Researcher: The target is a TetR family transcriptional regulator from Shimia, with this sequence: MQGLSGTTLAKVADRAGVSQGVLVFHFKSKSGLLNATCRHLIEDYMQLWQPALDLINPAERITGLVRADFDPSICSPQQLALWFAFWGEGNAHNWYDDFCRDAERQRTDAMIDTCRALVPSENPEILAQSIDCFIDGLWLQMHLQGEKVTPQDAQERALGHLHLLLPNIV

The starting binder is: MTEAEKLEAKFKKAAKEFKELMEEVKKNPGGKPTDAQKERAEDLLFLMIIITIKMGDLDIYDVLQ

In silico complex, binder last:
């Protein structure tokens, strides 16, 4: 598939007040849209989690990183649809560029480094992975169950899970 | 501003810039966009598509087919 759907272009053209032909003439790439979507989602997400890195106390920092994942501006139903469509295409190949990979690595490293500060004699990578995979599962539940699981509900579950893993710390 | 109002404002700004860019292209020799103009126009189109999805007015799965 090389091009965007006619329904997509018609809706965007109508909203923008431009000819659909102008949009179709210049723009044909599914891969480019996936890249733009990836960058957009990642940039919004970075604005939410990066402030946690300013917190000197690692217990506050890990809580901040977890809370950032449930801000309604990044996990609304429409946003979750974007995230899961993006992940459904996979993270390999030409549309998943170095910016996207580097940003994802920065977030992963932030969680690992925070876990290392909290549990220096244990496996911080497995702890970080446990936290992040649980959050991904909550995002999937929100996506599949719609508004039955709100961002607030999911955040409470993620913080409860964090407490189970770090009971004397968070 | 509400999230909906912020999204609408971003869409209108992108649409205005897109229209202005297309008028600039008409003034080029032969009426053809430069590589930089093509890249910017594509960025603006993708931004408008993404905003439309975030507003709930376009389903991402229809876009991706």
């Amino acid at each position: 598939m090389q091009g965007l759907s006619g329904t997509t272009l018609a809706k965007v053209a109508d909203r923008a007040g431009v000819s659909q032909g102008v949009l179709v003439f210049h723009f044909k790439s599914k891969s480019g849209l996936l890249n733009a979507t990836c960058r957009h989602l990642i940039e919004d997400y970075m604005q939410l989690w990066q402030p946690a890195l300013d917190l000197i106390n690692p217990a506050e920092r890990i809580t901040g990183l977890v809370r950032a994942d449930f801000d309604p501006s990044i996990c609304s139903p429409q946003q979750l649809a974007l995230w899961f469509a993006f992940w459904g295409e996979g993270n390999a190949h030409n549309w998943y560029d170095d910016f996207c990979r580097d940003a994802e690595r920065q977030r992963t490293d932030a969680m690992i480094d925070t876990c290392r500060a909290l549990v220096p004699s244990e496996n911080p990578e497995i702890l970080a992975q446990s936290i992040d995979c649980f959050i991904d599962g909550l995002w999937l539940q929100m996506h599949l169950q719609g508004e039955k699981v709100t961002p607030q509900d999911a955040q409470e579950r993620a913080l409860g899970h964090l407490h189970l893993l770090l009971p004397n710390i968070v | 501003m509400t999230e909906a109002e912020k999204l609408e404002a971003k869409f209108k700004k992108a649409a205005k810039e897109f229209k202005e860019l297309m008028e600039e292209v008409k003034k080029n020799p032969g009426g053809k966009p430069t590589d930089a103009q093509k890249e910017r126009a594509e960025d603006l189109l993708f931004l408008m598509i993404i905003i439309t999805i975030k507003m709930g007015d376009l389903d991402i799965y229809d876009v991706l087919q």

Modeller: Every structure and binding effect here is a computed prediction, not an experimental measurement.

Researcher: The first step changes the binder with I50N in helix 2 and Q65V at the C-terminus. What happens?

Modeller: The pair is predicted to be damaging. I50 lies against target A36, T37 and H40, while Q65 has no lasting partner. The variant cannot be placed reliably, but a polar amide plausibly suits that patch less than isoleucine does.

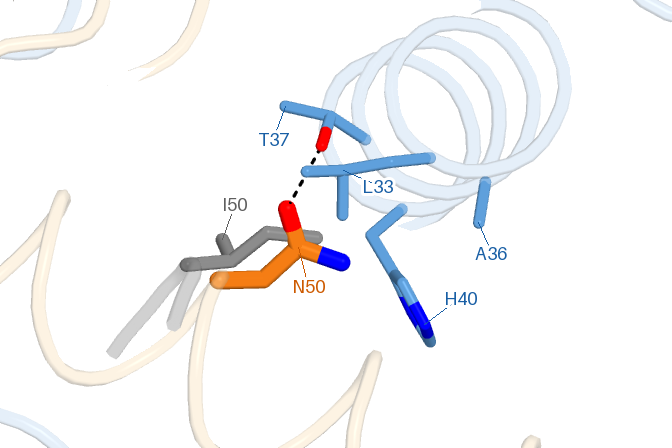
I50N is shown near target L33, A36, T37 and H40, with the old side chain gray, the new one orange and target residues blue. Only one of the repeated predictions is pictured each time, with dashes for its possible hydrogen bonds; the text follows the consensus of the predictions, so the two can differ.

Researcher: What about E42K and I53A in helix 2, with D57P in the following loop?

Modeller: This variant is predicted to bind more weakly, and its position is uncertain. Originally, E42 touches target F27, I53 meets target L82, and D57 makes a salt bridge to target R15 and a backbone hydrogen bond to target K11. Proline cannot supply that charge and alanine has little reach, though any of the changes could be responsible.

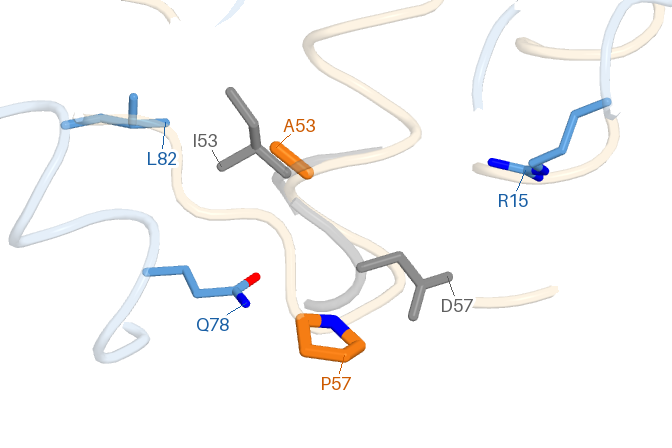
D57P and I53A are shown with target R15, Q78 and L82.

Researcher: And F46L and L47E in helix 2, with Y61G in helix 3?

Modeller: Weaker binding is predicted, with no dependable arrangement. F46 rests on target G32, L33 and A36, L47 grazes target H40, and Y61 covers target A85. Glycine removes that cover and may loosen helix 3, but the effects cannot be separated.

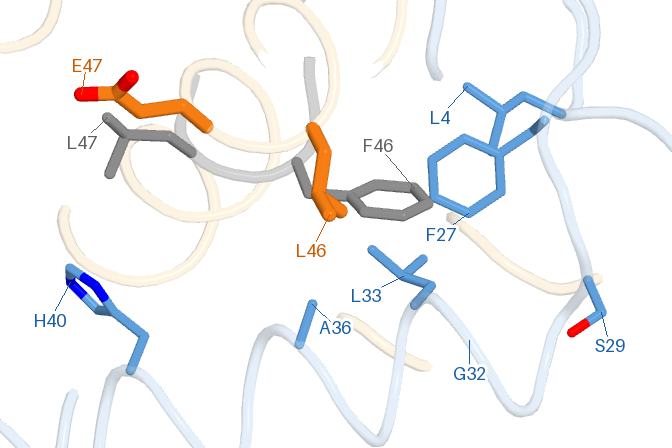
F46L and L47E are shown with target L4, F27, S29, G32, L33, A36 and H40.

Researcher: How do K38L, in helix 2, and Q65N fare?

Modeller: They are predicted to be tolerated, without a gain, so the starting design stays. K38 only brushes target F27, whereas leucine settles against target F25. Position 65 still has no regular partner.

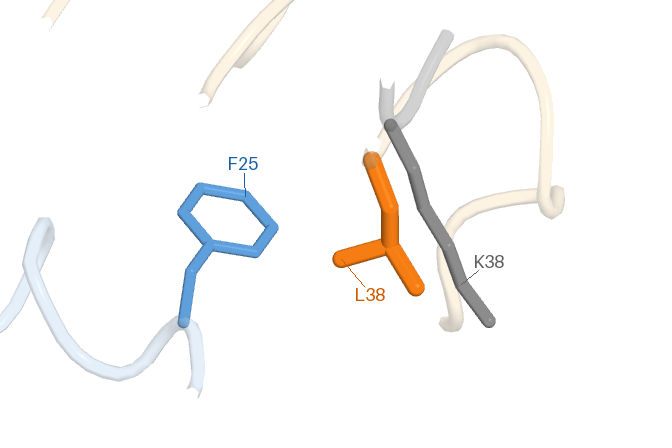
K38L is shown beside target F25.

Researcher: Suppose we combine F11S in helix 1, K54M in helix 2 and L58I in the loop after it.

Modeller: That is predicted to be damaging. F11 lies on target R15 and A16, and L58 skims target T8, K11 and V12. K54 hydrogen-bonds to target H40, pairs with target D44 and touches target Q79. The new complex is unresolved, so losing the aromatic ring or the charge is only a possible cause.

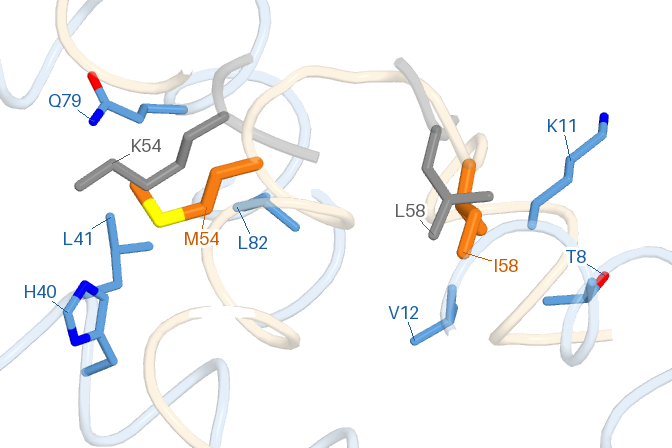
K54M and L58I are shown with target T8, K11, V12, H40, L41, Q79 and L82.

Researcher: What do F18Y in helix 1, G56K in the loop and L64Q in helix 3 do?

Modeller: Together they are predicted to weaken binding, and no trustworthy placement emerges. F18 sits on target V18 and V22, G56 is just within reach of target Q78, and L64 leans on target K30 and L34. Adding polarity to these greasy contacts may hurt, as may replacing a flexible loop glycine.

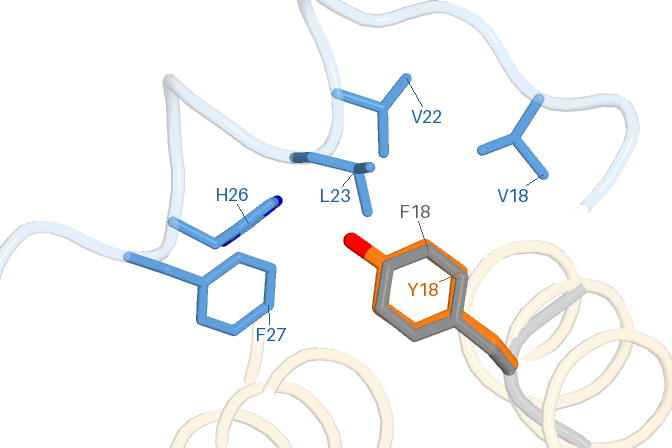
F18Y, laid onto the earlier design's pose, is shown with target V18, V22, L23, H26 and F27.

Researcher: And I53Q with Q65R?

Modeller: The binder is predicted to hold more weakly, in an uncertain orientation. Since Q65 has no stable contact to lose, I suspect the loss of I53's hydrophobic contact with target L82. That fits the earlier variant containing I53A, though neither isolates the position.

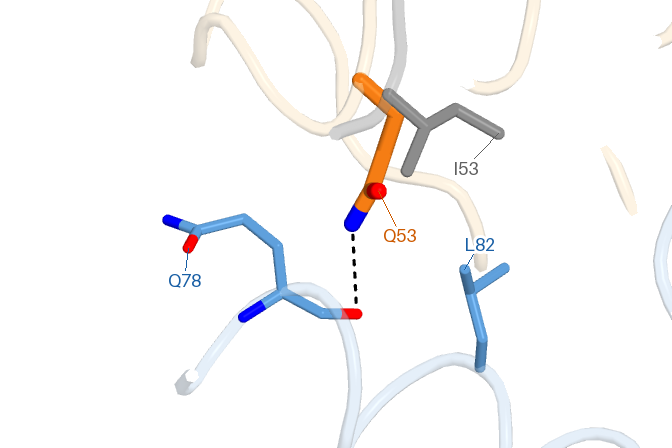
I53Q is shown near target Q78 and L82.

Researcher: What follows from K54I and L64T?

Modeller: Predicted binding is about the same, and neither is kept. I54 gives up the salt bridge to target D44 and hydrogen bond to target H40, instead nestling against target H40, Q79 and L82. T64 keeps target K30 but loses L34. New hydrogen bonds from the backbones of binder D62 and V63 to target T8 and S5 may compensate. The lysine appears replaceable here.

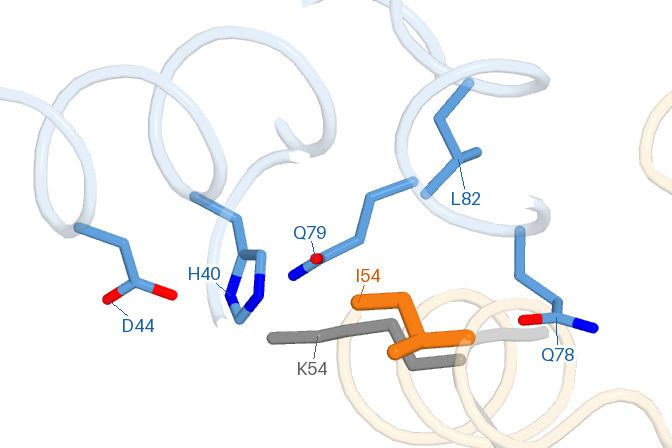
K54I is shown with target H40, D44, Q78, Q79 and L82.

Researcher: How about A15I and M22Y in helix 1, with F46M?

Modeller: The prediction is weaker binding. A15 touches target A16, M22 has no consistent partner, and F46 lies over target G32, L33 and A36. With no reliable structure for the variant, the contacts do not identify a cause.

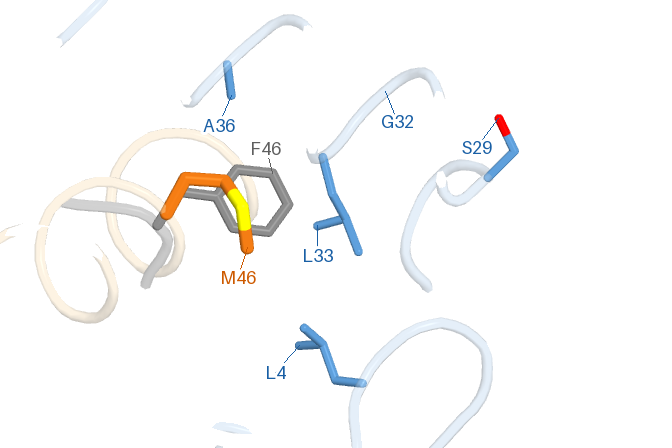
F46M is shown with target L4, S29, G32, L33 and A36.

Researcher: What does F46G do alone?

Modeller: It is predicted to bind far more tightly, and becomes the best design so far. The ring's contacts give way to light touches on target L33, A36, T37 and H40. Meanwhile binder F18 and V25 reach target H26, and binder K38 reaches target K28, although I49, I50 and L64 shed some contacts. Glycine usually destabilizes a helix, but here I infer that removing bulk lets the binder seat better. Leucine and methionine may still have been too large.

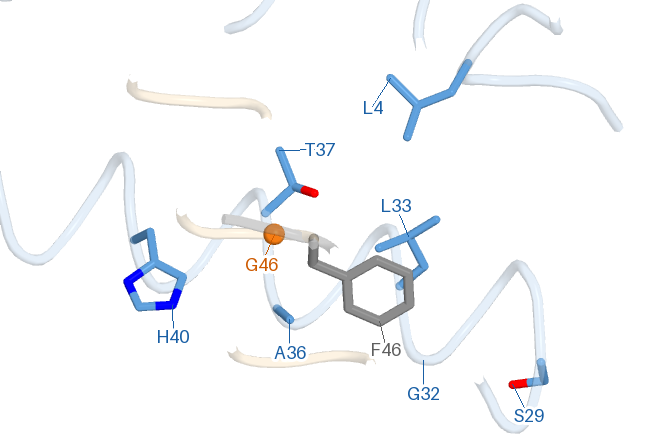
F46G is shown with target L4, S29, G32, L33, A36, T37 and H40.

Researcher: With G46 in place, what about A15L?

Modeller: It is predicted to be tolerated but no better, so alanine stays. Either residue touches target A16. Binder K19 loses its hydrogen bond to that residue's backbone and its contact with target V18, while binder Q65 gains a backbone hydrogen bond to target K30.

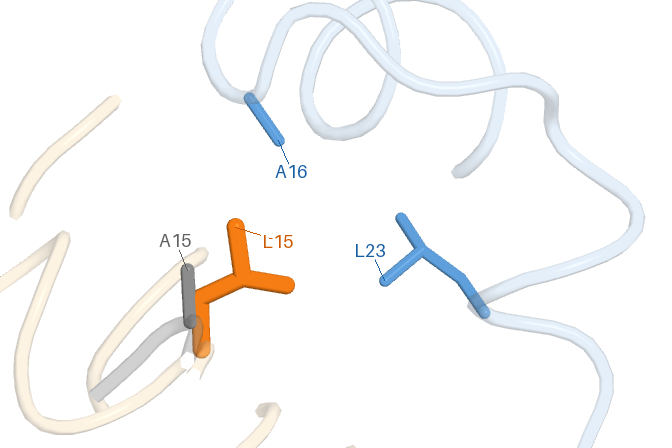
A15L is shown with target A16 and L23.

Researcher: And G46E and L47M, with V63D in helix 3?

Modeller: These are predicted to be severely damaging, leaving no credible docking. G46 lies close to the target helix bearing A36 and T37, L47 rests on target H40, and V63 grazes target G3, L4 and T8. Glutamate restores bulk at 46, and both acids could be costly to bury, though their shares are unknown.

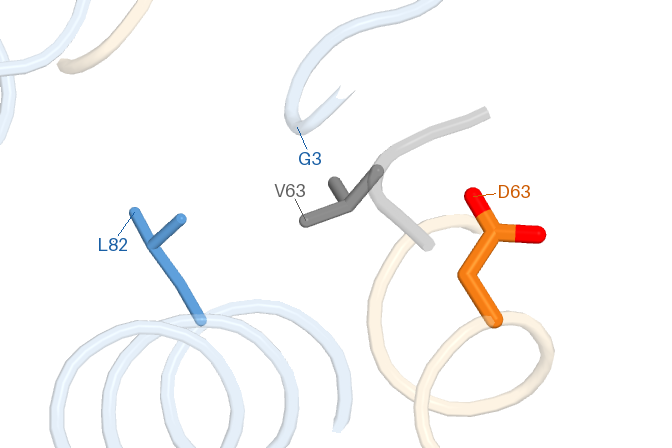
V63D, laid onto the earlier design's pose, is shown with target G3 and L82.

Researcher: What happens with L58R?

Modeller: Binding is predicted to be essentially unchanged, and leucine is retained. L58 touches target T8, whereas arginine finds no lasting partner. Binder E8 loses its salt bridge to target R15, but binder F11, M22 and I49 gain contacts with target V12, H26 and L4, respectively. The loop side chain seems dispensable.

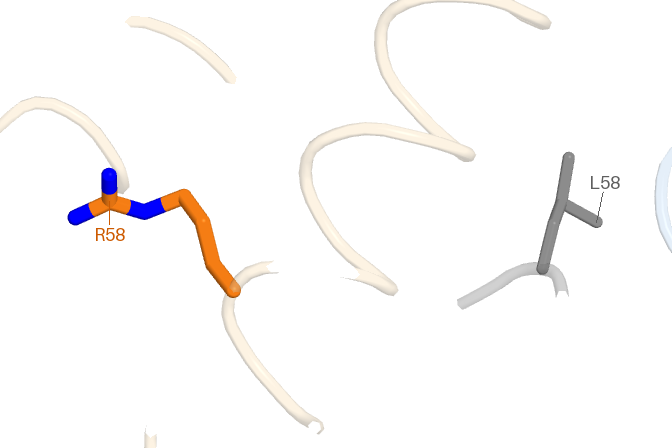
L58R is shown with the old binder laid onto the new pose and no target residue near enough to draw.

Researcher: How about I50V and T52L in helix 2, with V63F?

Modeller: This combination is predicted to bind more tightly and is now the best design so far. V50 keeps target T37 but gives up L41 and L82. L52 presses on target V12 and R15, which threonine scarcely reached. F63 goes from valine's glancing contacts to lying against target L4, L33, L34 and T37, with a backbone hydrogen bond to target T8. Fuller hydrophobic packing probably helps, but no single change can take the credit.

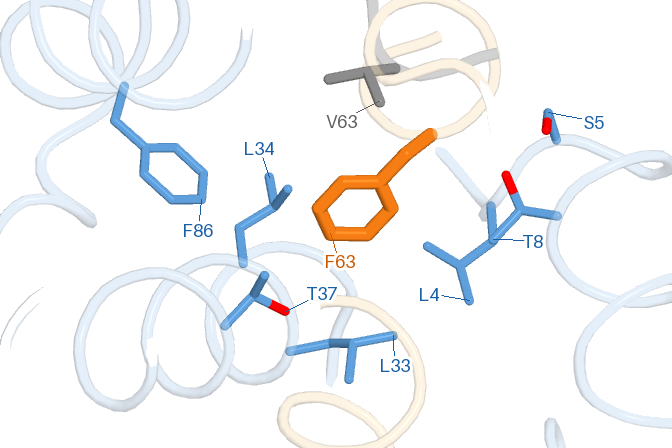
V63F is shown with target L4, S5, T8, L33, L34, T37 and F86.

Researcher: Building on that, what do E42D and V50L give?

Modeller: They are predicted to be advantageous, and both carry forward. The shorter D42 keeps target F27, K28 and G32 and adds L33, retaining the hydrogen bond to the K28 backbone but losing the one to S29. L50 extends beyond target T37 to H40 and L41, and the backbone of binder G46 now hydrogen-bonds to target T37. The pair may allow a snugger fit along helix 2.

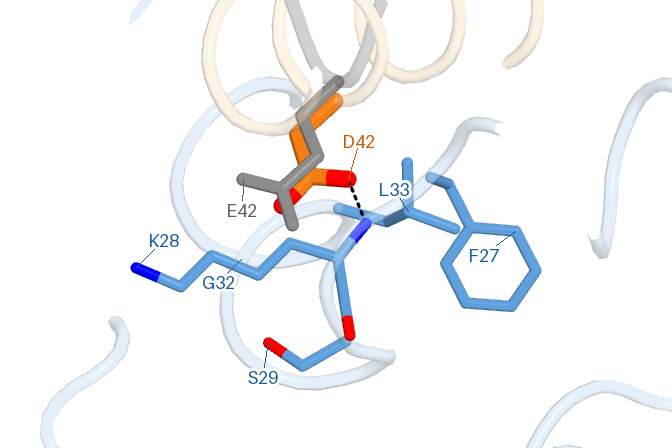
E42D is shown with target F27, K28, S29, G32 and L33.

Researcher: And D43K, also in helix 2?

Modeller: That change is predicted to be damaging. D43 hydrogen-bonds to target H40 through both backbone and side chain, and lysine keeps only the backbone bond. A carboxylate can accept a hydrogen bond from histidine, which a charged lysine cannot, and that likely explains the loss.

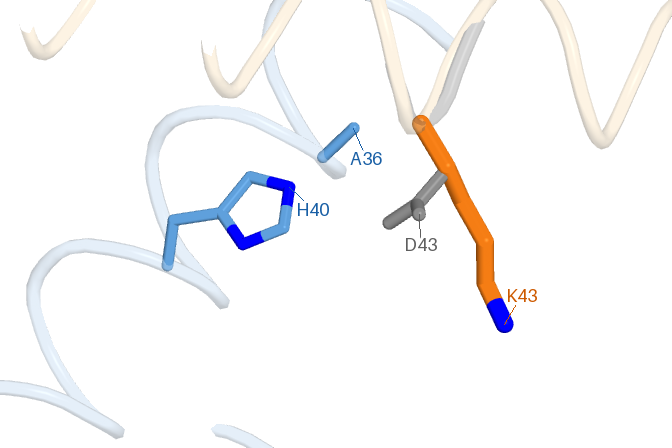
D43K is shown with target A36 and H40.

Researcher: What about L47Q with D62Q in helix 3?

Modeller: The variant is predicted to bind more weakly than the best design so far. Yet Q47 still rests on target H40, and Q62 keeps the contact with target T7 and the backbone hydrogen bond to target S5. The contacts do not explain the drop.

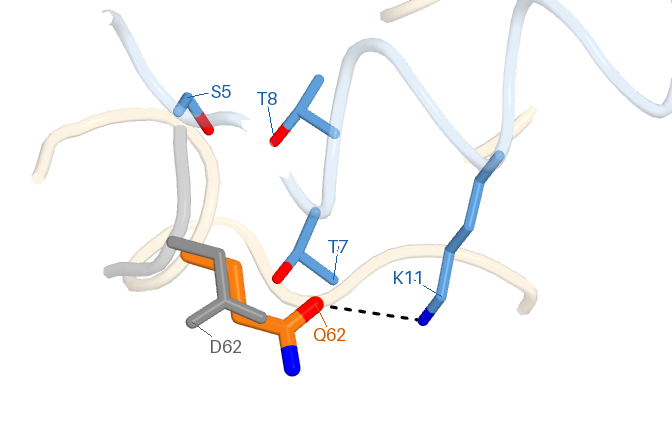
D62Q is shown with target S5, T7, T8 and K11.

Researcher: Which design comes out best overall?

Modeller: The one carrying E42D, F46G, I50L, T52L and V63F. It is predicted to bind far more tightly than the start, with a confidently modelled interface. Its sequence is: MTEAEKLEAKFKKAAKEFKELMEEVKKNPGGKPTDAQKERADDLLGLMILILIKMGDLDIYDFLQ

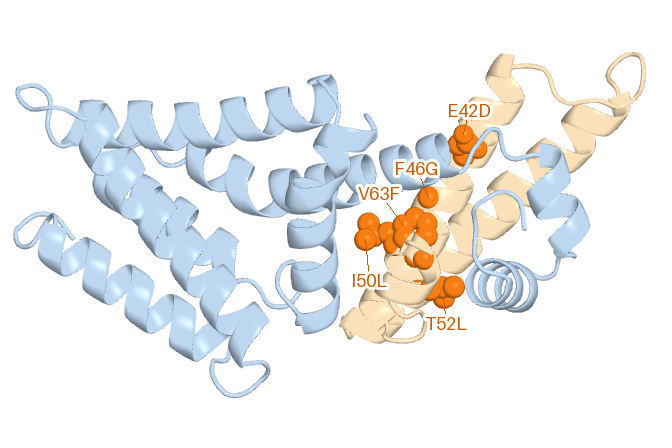
The whole final complex is shown with the target pale blue, the binder pale orange and side chains that differ from the start as orange spheres.

Researcher: So what does this target want from a binder?

Modeller: The predictions most clearly favor glycine at binder position 46, where helix 2 passes target T37. Around it they favor hydrophobic side chains: L50 against target T37, H40 and L41, L52 against target V12 and R15, and F63 against target L4, L33 and L34, although these arrived in combinations. Binder F11 and F18 supply aromatic contacts from helix 1, around target A16 and V22.

Among polar contacts, the predictions support D43 facing target H40. The best design also has D42 bonding to the target K28 backbone and D57 pairing with target R15. Binder positions 15, 38, 54, 58 and 65 accept at least some replacements.

The predictions argue against bulk at 46 and lysine at 43. Less certainly, since those changes came in groups, they discourage polar residues at 47, 50 and 53 and an acid at 63.